Sequence changes in a three-point helical grip on an SH3 domain

The binder in this section covers a largely apolar patch on its target, the SH3 domain-containing protein from Rhodobacterales. The patch is built from strands and loops rich in proline, with a histidine and an arginine supplying most of its polar character and a short helical stretch at its edge. The binder is a small helical protein of 67 residues.

Target sequence: MGVNRAAPIASLLAGLLAGFAHAQALFTAPAHPLPVRDAPGGDVIGALEPGATPVESTGADGAWLRIGFGERDGWVARDALSPTETPMLAGSQAPDGLLCSGTEPFWSLRLEAATTLRSPDGDGPALTLHGVAPAVGMSAFPARVDYGPLVAVLRPLACADGMSDRTQAWTVDVLDGDRLLTGCCRLSP
Starting binder sequence: NSSSEQEKLYKELYDLIEAGDTDALLEFLEEAKEKNPEFKEIVKLALIYAKMVANAEIAEEVLKRFA

The two are predicted to dock like this:
Amino acid sequence: MGVNRAAPIASLLAGLLAGFAHAQALFTAPAHPLPVRDAPGGDVIGALEPGATPVESTGADGAWLRIGFGERDGWVARDALSPTETPMLAGSQAPDGLLCSGTEPFWSLRLEAATTLRSPDGDGPALTLHGVAPAVGMSAFPARVDYGPLVAVLRPLACADGMSDRTQAWTVDVLDGDRLLTGCCRLSP
Amino acid sequence: NSSSEQEKLYKELYDLIEAGDTDALLEFLEEAKEKNPEFKEIVKLALIYAKMVANAEIAEEVLKRFA
Repeated sequence: MGVNRAAPIASLLAGLLAGFAHAQALFTAPAHPLPVRDAPGGDVIGALEPGATPVESTGADGAWLRIGFGERDGWVARDALSPTETPMLAGSQAPDGLLCSGTEPFWSLRLEAATTLRSPDGDGPALTLHGVAPAVGMSAFPARVDYGPLVAVLRPLACADGMSDRTQAWTVDVLDGDRLLTGCCRLSP
Repeated sequence: NSSSEQEKLYKELYDLIEAGDTDALLEFLEEAKEKNPEFKEIVKLALIYAKMVANAEIAEEVLKRFA
């Protein structure tokens, strides 16, 4: 009787605490190389350098975390990683230093205090962050990242760029004057 | 406790390769060949680690003896 009620409550509380710990999406690898596998528990395809950081989680399957590994997904043992604090942009819930990019057309933009929109045809003007705010009625995301003439709308949604086999943890739309760009963002190289 | 032992094995393998102690590494791999069902994975990791520390002599010896 009390055990049954206590067990469901404890499970819900544990789930809530794990959900609030979601901001810990960054890790540091151990002081030795960490094998990277092609699937949860799969074949080794490489290794992370000793102490590699940041290691960004893009998903999980049991004891395994999915990460970006070059131009593909890789999987590493969760228990081998140490949590790393994520720097936040302008005191918001958005990470500082997200590298955003698209492939149709090619563009890149790093979400930080001072930035520029980069492309093969040339770079845009120097931009200074005006602020970061969640969508009206939302606690954190989607987030409006305001650079004045350019605004990014950022979501913590898994994203594929269509050219690589690598999953990225963030989806972004960029309002650049009259045009709308779309792409993915990541913290890890 | 096999994940703790596996982590110790990966660390020992790396320490041998980083130190450049080829004779100790080859002895370690000969023992693993006889005792460890994951030996093919261990050899693969040895080659990855040798590349990571830029030790072509170790990579060549591992390939020669165990590939």

Two binder helices make the contacts. From helix 1, E7 hydrogen-bonds to the target's H32, K11 packs against the same histidine, Y10 packs on P35 and hydrogen-bonds to R37, and Y14 rests on H32, P33 and P50. From helix 3, E41 forms a salt bridge with the target's R37 and packs on V44, while the K44 side chain hydrogen-bonds to the backbone of V44. Further along, L45 packs on P35 and V44, I48 on G46, Y49 on P33, and M52 on P33, A47 and E49. Both the structures and the verdicts on binding below are computed, with nothing measured in the laboratory. Each mutant is compared with the best design so far, which at first is the starting binder.

The first mutant combines Y10->Q, Y14->M and E41->A. In this model, the three substitutions together appear to leave the binder much worse at binding the target, and the starting design is kept. Before the change, the two tyrosines cover H32, P33, P35 and P50 of the target, and E41 pairs with R37. Afterwards the binder is no longer placed reliably, so the new residues have no contacts that can be read. Losing two aromatic rings and a negative charge plausibly weakens the grip, but the mutant cannot say which loss matters most.

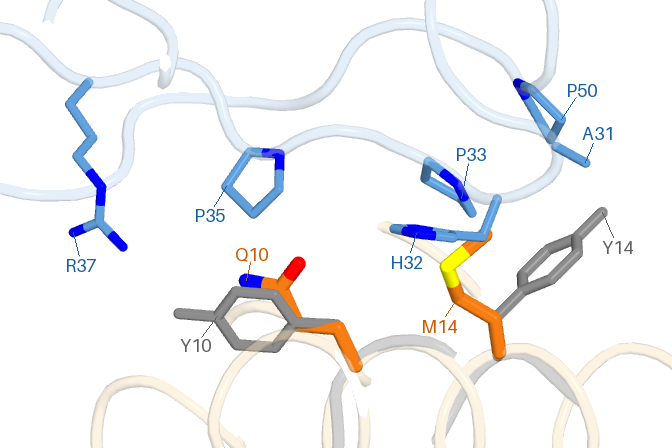
Close-up of Y10->Q and Y14->M, with the variant laid onto the earlier design's pose and the target's A31, H32, P33, P35, R37 and P50 drawn; old side chains are gray, new ones orange and target residues blue. Dashes in these pictures mark polar contacts in a single prediction; a bond that most other predictions lack is treated as absent in the text.

The second mutant carries a single substitution, E41->K. Status of E41->K: predicted affinity strongly diminished versus the best design so far, which is unchanged. E41 sits on helix 3, where it pairs with the target's R37 and packs on V44. With lysine there, the model gives no dependable placement of the binder. A likely reason is charge: lysine brings a positive group to a site facing the positive R37, turning an attraction into a repulsion.

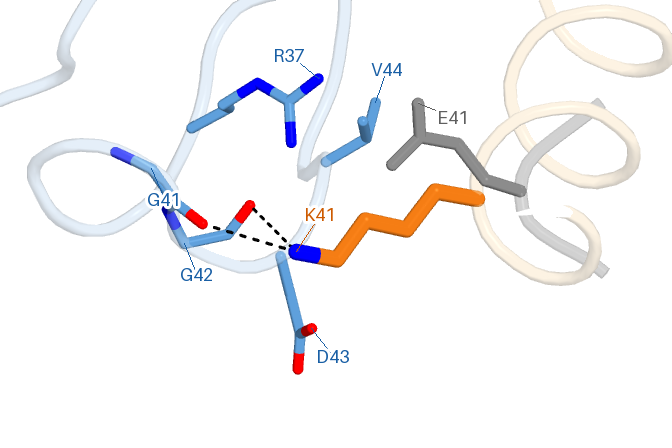
Close-up of E41->K, with the target's R37, G41, G42, D43 and V44 drawn.

The next mutant is K11->N, on helix 1. The predicted binding outcome, with the best design so far as the point of comparison, is a loss, and K11 stays. K11 packs on the target's H32, whereas N11 makes no lasting contact with the target. The salt bridge between the binder's E41 and the target's R37 also disappears, although E41 itself is untouched. Asparagine is shorter than lysine and polar, which may explain why it leaves the histidine uncovered; the contacts do not show why the distant salt bridge goes too.

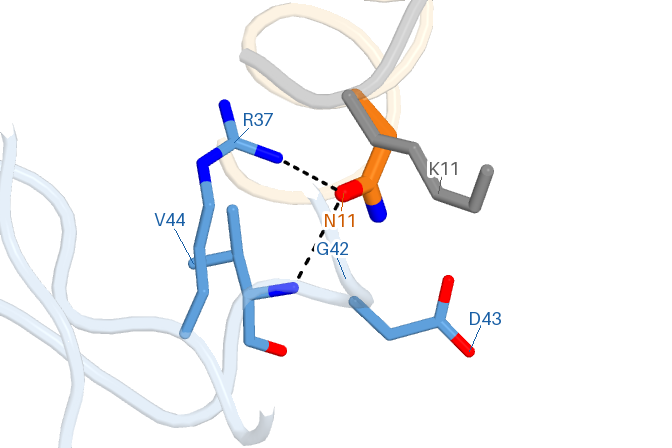
Close-up of K11->N, with the old binder laid onto the new pose and the target's R37, G42, D43 and V44 drawn.

On helix 3, L45->Y is tested alone. The L45->Y variant's affinity probably sinks far below that of the best design so far, so the leucine remains. L45 packs on P35 and V44 of the target, in the middle of the helix 3 contact. The model finds no trustworthy pose for the tyrosine version. Tyrosine is much bulkier than leucine and carries a polar hydroxyl, so it may simply not fit a site that suits a compact apolar side chain.

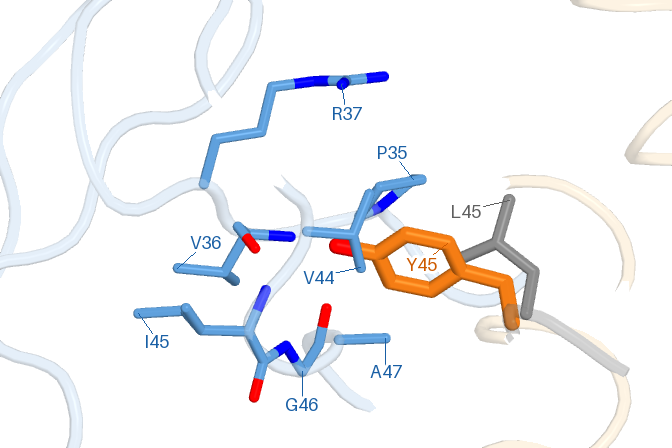
Close-up of L45->Y, with the variant laid onto the earlier design's pose and the target's P35, V36, R37, V44, I45, G46 and A47 drawn.

Another mutant joins E7->K, Y10->L and E41->N. Set against the best design so far, this variant is predicted to be a roughly equivalent binder of the target, and it is not carried forward. The contacts, however, are rearranged. K7 gives up the hydrogen bond to H32 and instead forms a salt bridge with the target's D79, also hydrogen-bonding to its backbone. L10 keeps the packing on P35 but loses the hydrogen bond to R37. N41 still packs on V44 and hydrogen-bonds to its backbone, while the binder's E38 takes over the salt bridge with R37. The new charge pairs may offset the lost ones, though the substitutions are not separated.

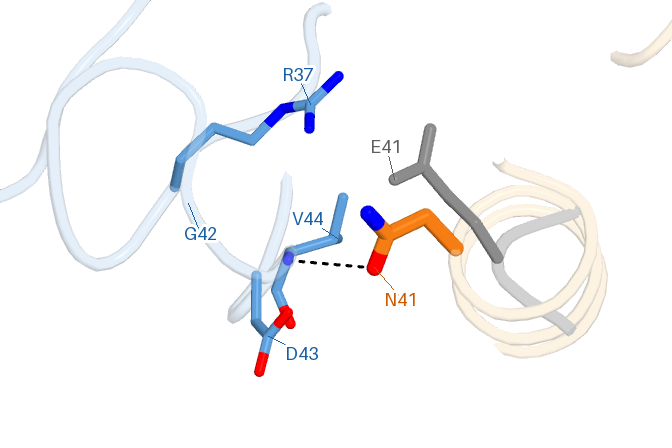
Close-up of E41->N, with the target's R37, G42, D43 and V44 drawn.

Three neighbours on helix 3 change together in I48->A, Y49->E and M52->F. Applied to this binder, the set is predicted to be strongly detrimental to binding the target, and the starting design still stands. In that design I48 packs on G46, Y49 on P33, and M52 on P33, A47 and E49. None of the replacements can be assigned a contact, because the predicted placement is unreliable. The set trims one apolar side chain and puts a charge where an aromatic ring met a proline; either could contribute, but the mutant does not single out a culprit.

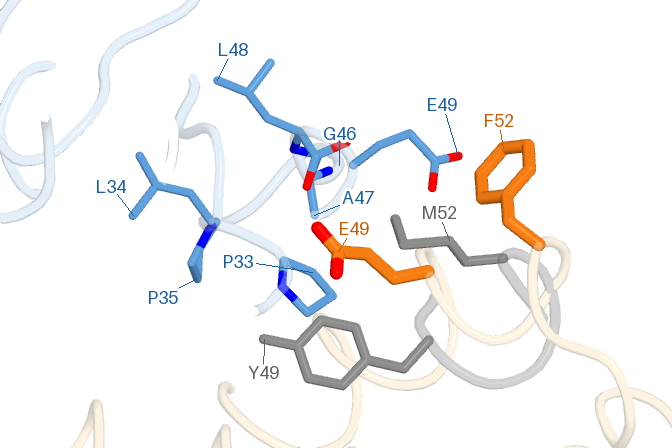
Close-up of Y49->E and M52->F, with the variant laid onto the earlier design's pose and the target's P33, L34, P35, G46, A47, L48 and E49 drawn.

Y49 is then changed alone, in Y49->W. In this model, the substitution appears to leave the binder worse at binding the target, and Y49 is retained. The tyrosine packs on P33; the tryptophan packs on both P33 and P35, so the local contact actually widens. At the same time K11, on the other helix, loses its packing on H32. The larger ring may shift the binder slightly, at a cost elsewhere that outweighs the extra proline contact.

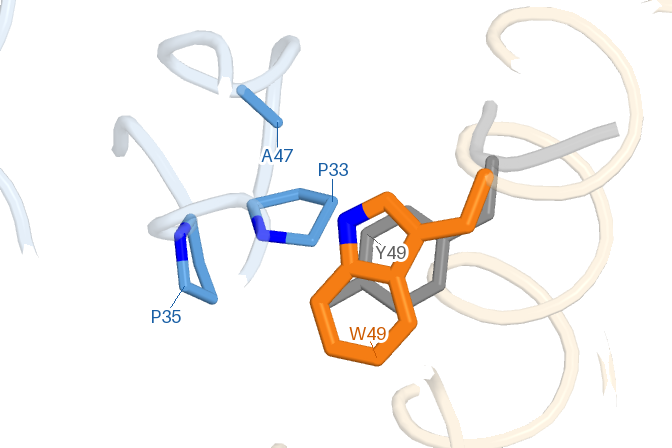
Close-up of Y49->W, with the target's P33, P35 and A47 drawn.

K11 is revisited with K11->A. Status of K11->A: predicted affinity improved over the best design so far, and the alanine is carried forward. A11 still packs on the target's H32, as the lysine did, but with a small, uncharged side chain. One inference is that this spot beside the histidine has no need of a long charged group. That also fits K11->N, where a polar replacement loses the contact altogether.

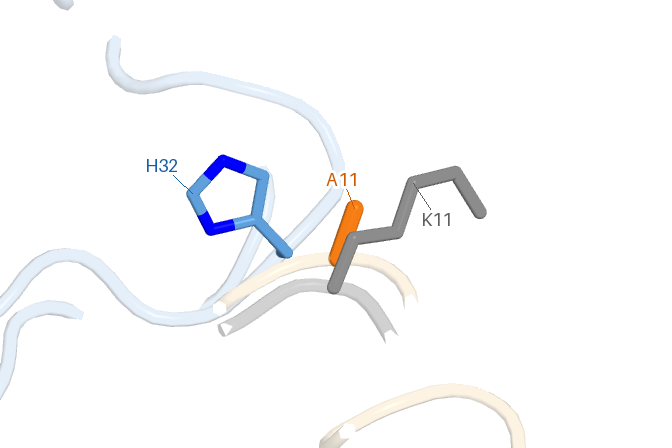
Close-up of K11->A, with the target's H32 drawn.

The following mutant, built on the A11 design, is A54->G. The predicted binding outcome, with the best design so far as the point of comparison, is a wash, and A54 is kept. The residue lies in a loop and has no lasting contact with the target, either as alanine or as glycine. Removing one methyl group away from the interface gives little reason to expect a change.

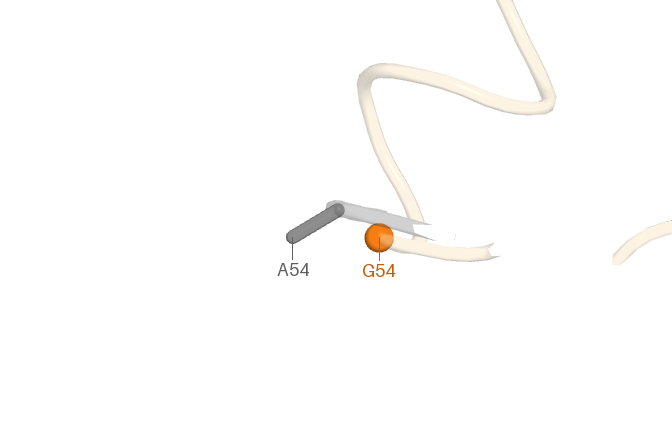
Close-up of A54->G, where no target residue is close enough to be drawn.

E7->R, E41->Q and L45->V come together in the next mutant. Its affinity probably sinks far below that of the best design so far, and none of the three is kept. R7 still packs on the target's A80 but loses the hydrogen bond to H32. Q41 gives up the salt bridge with R37 for hydrogen bonds to D43 and the backbone of V44, while E38 picks up the R37 pairing. V45 packs on P35 and V44 just as the leucine did. Around them, Y10 loses its packing on H32, Y14 its packing on P50, and K44 its hydrogen bond to the V44 backbone. This wider loosening is consistent with the outcome, but its source among the three substitutions is unresolved.

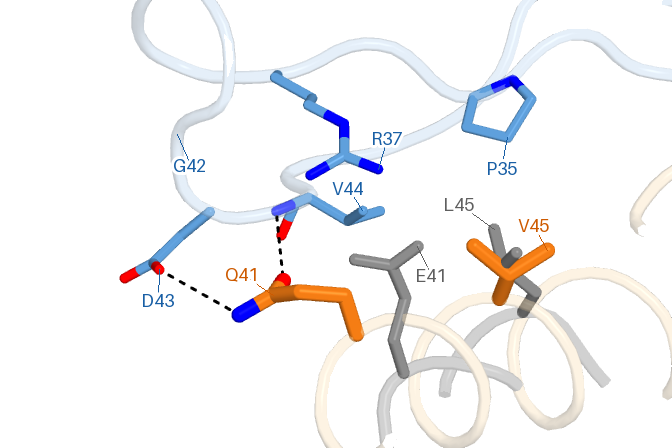
Close-up of E41->Q and L45->V, with the target's P35, R37, G42, D43 and V44 drawn.

N1->Q, A32->V and L63->K all lie outside the contact area: N1 in the leading loop, A32 on helix 2 and L63 on helix 4. Set against the best design so far, this variant is predicted to be a stronger binder of the target, and all three substitutions are carried forward. None of the new residues touches the target steadily. E41, though unchanged, swaps its salt bridge with R37 for a hydrogen bond to the V44 backbone and a position close to D43, whose like charge should not help. The contacts therefore do not explain the gain, and no single substitution can be credited.

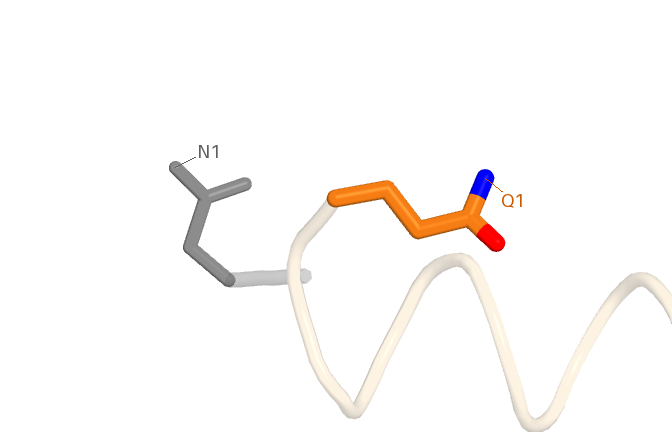
Close-up of N1->Q, with the old binder laid onto the new pose and no target residue close enough to be drawn.

P37->L changes the loop just ahead of helix 3. Applied to this binder, it is predicted to be beneficial for binding the target, and L37 joins the best design so far. Neither the proline nor the leucine reaches the target. Elsewhere, E41 leaves D43 and regains its salt bridge with R37, and E7 adds packing on H32. Relieving the like charges near D43 may help, though how a loop residue brings this about is not evident from the contacts.

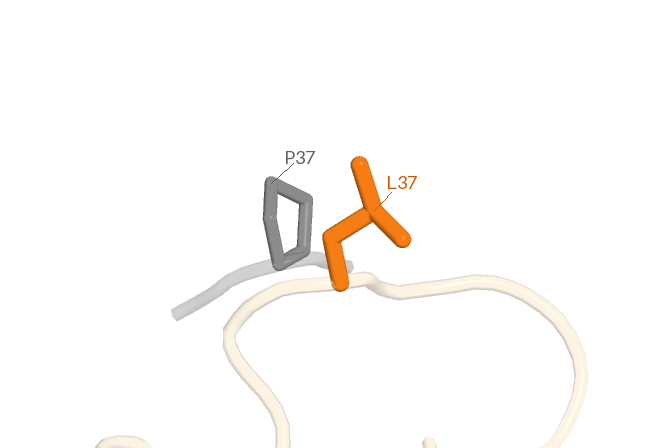
Close-up of P37->L, where no target residue is close enough to be drawn.

On helix 2, E34->K reverses a charge. In this model, it appears to leave the binder no better or worse at binding the target, and E34 stays. Neither side chain makes a steady contact with the target, so even a full change of charge seems to matter little at this distance from the interface.

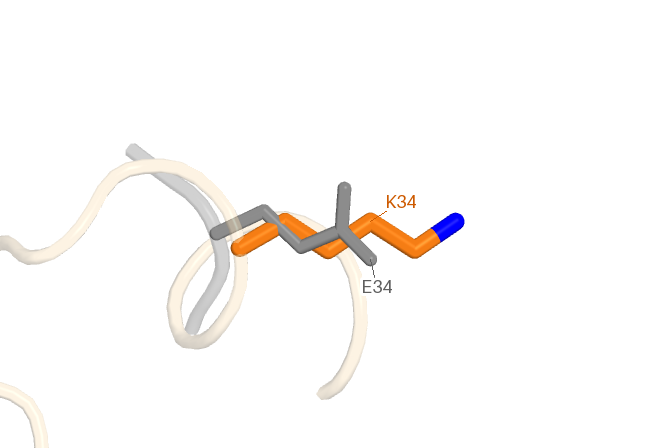
Close-up of E34->K, where no target residue is close enough to be drawn.

Q6->A, E38->N and A54->G are combined next. Status of the trio: predicted affinity roughly retained from the best design so far, which is left as it was. Q6 is on helix 1, and E38 and A54 are in loops; none of them, old or new, holds a contact with the target. E38 can pair with R37 in some variants, but here E41 already fills that role, which may be why losing the E38 charge goes unnoticed.

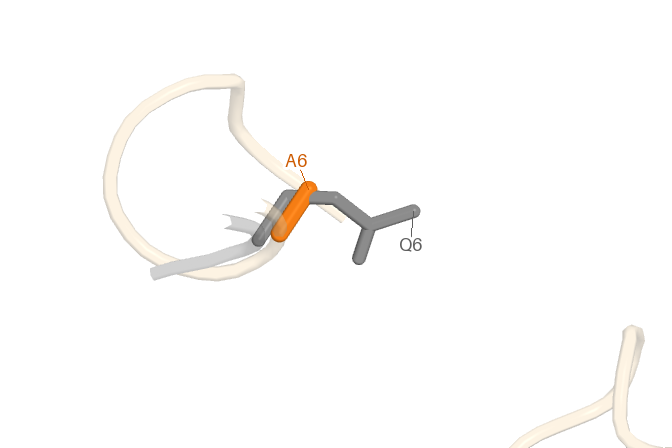
Close-up of Q6->A, where no target residue is close enough to be drawn.

E7->Q isolates a position seen earlier only in combinations. The predicted binding outcome, with the best design so far as the point of comparison, is a wash, and E7 is retained. Q7 keeps the hydrogen bond to H32 and the packing on H32 and A80. Glutamine is nearly the same size as glutamate but uncharged, which suggests that a polar group able to hydrogen-bond matters more here than the negative charge.

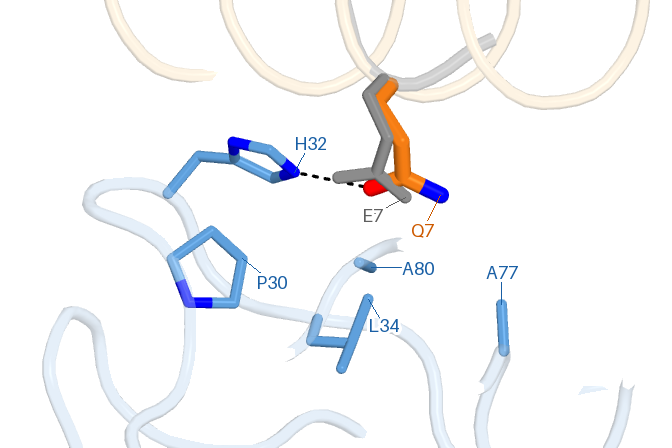
Close-up of E7->Q, with the target's P30, H32, L34, A77 and A80 drawn.

The same E7->Q is then joined by Y14->W and A24->G. This variant's affinity probably stays about level with that of the best design so far, and the set is not adopted. W14 packs on H32, P33 and P50 exactly as the tyrosine does, so a larger aromatic ring appears tolerable. Q7 keeps its hydrogen bond to H32 and its packing on A80 but no longer packs on H32, and K44 stops packing on V44. A24, on helix 2, is away from the target before and after the change.

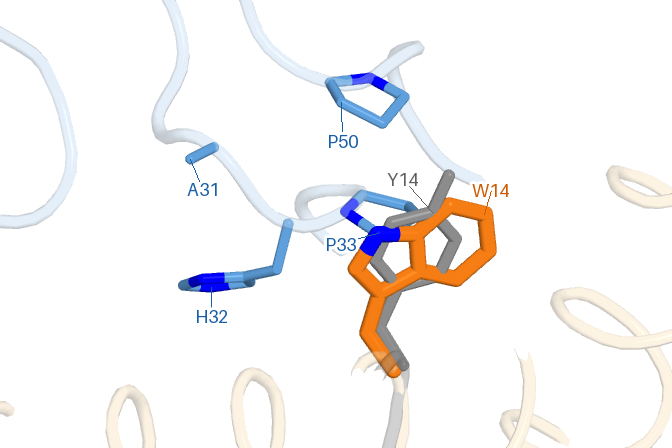
Close-up of Y14->W, with the target's A31, H32, P33 and P50 drawn.

A54->G returns, alone, in the improved background. Set against the best design so far, the variant is predicted to be an approximately equivalent binder of the target, and A54 remains. The loop residue still has no steady contact with the target. E7 loses its packing on H32, a small change that does not visibly alter the prediction.

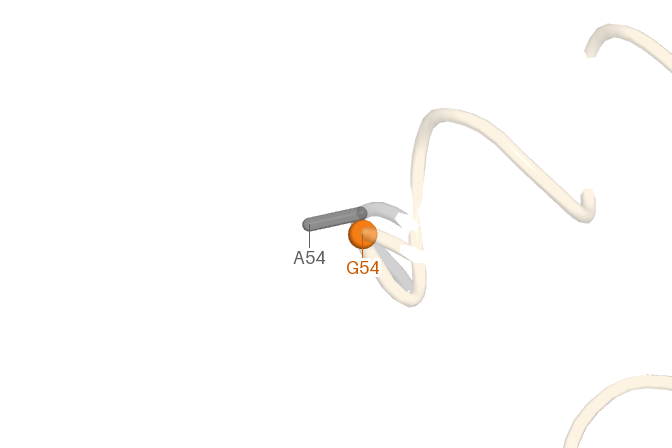
Close-up of A54->G, where no target residue is close enough to be drawn.

The best design overall is therefore the one that carries N1->Q, K11->A, A32->V, P37->L and L63->K, and it is predicted to bind far better than the starting binder.

Final binder sequence: QSSSEQEKLYAELYDLIEAGDTDALLEFLEEVKEKNLEFKEIVKLALIYAKMVANAEIAEEVKKRFA

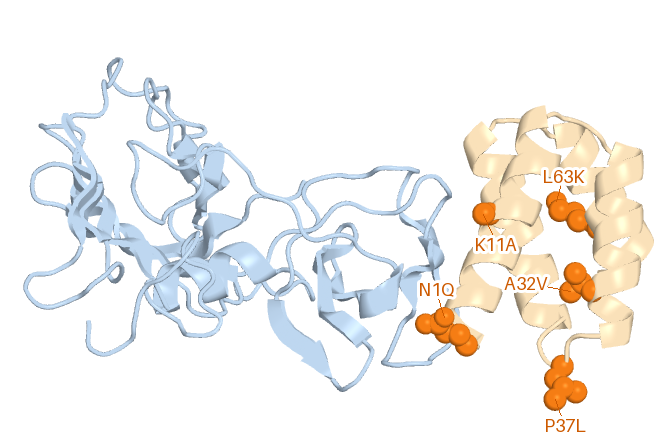
The whole final complex, with the target in pale blue, the binder in pale orange and the side chains that differ from the start as orange spheres.

For this target, the predictions favor an apolar and aromatic surface on two helices, framed by a few well-placed polar groups. At position 14 an aromatic ring suits H32, P33 and P50, and tyrosine and tryptophan seem interchangeable there. At 49, tyrosine on P33 is preferred to tryptophan. Position 45 favors leucine against P35 and V44; tyrosine is predicted to be very costly, while valine is untested on its own. I48 and M52 complete the apolar contact, although their individual weight is unknown. Position 11, beside H32, favors a small apolar alanine over lysine or asparagine.

Among the polar positions, 41 calls for a negative charge facing R37, and lysine is the clearest thing to avoid. Asparagine is tolerated there only in a combination where E38 supplies the charge. At 7, glutamate or glutamine can hydrogen-bond to H32; lysine appears only in a neutral combination and arginine only in a poor one. Y10 bridges P35 and R37, and leucine is tolerated there only alongside other changes. K44 contributes a hydrogen bond to the V44 backbone but is never itself varied. Finally, residues far from the target deserve attention too: several leave the prediction unchanged, yet P37->L and the N1, A32 and L63 set are predicted to improve binding without touching the target, for reasons the contacts do not settle.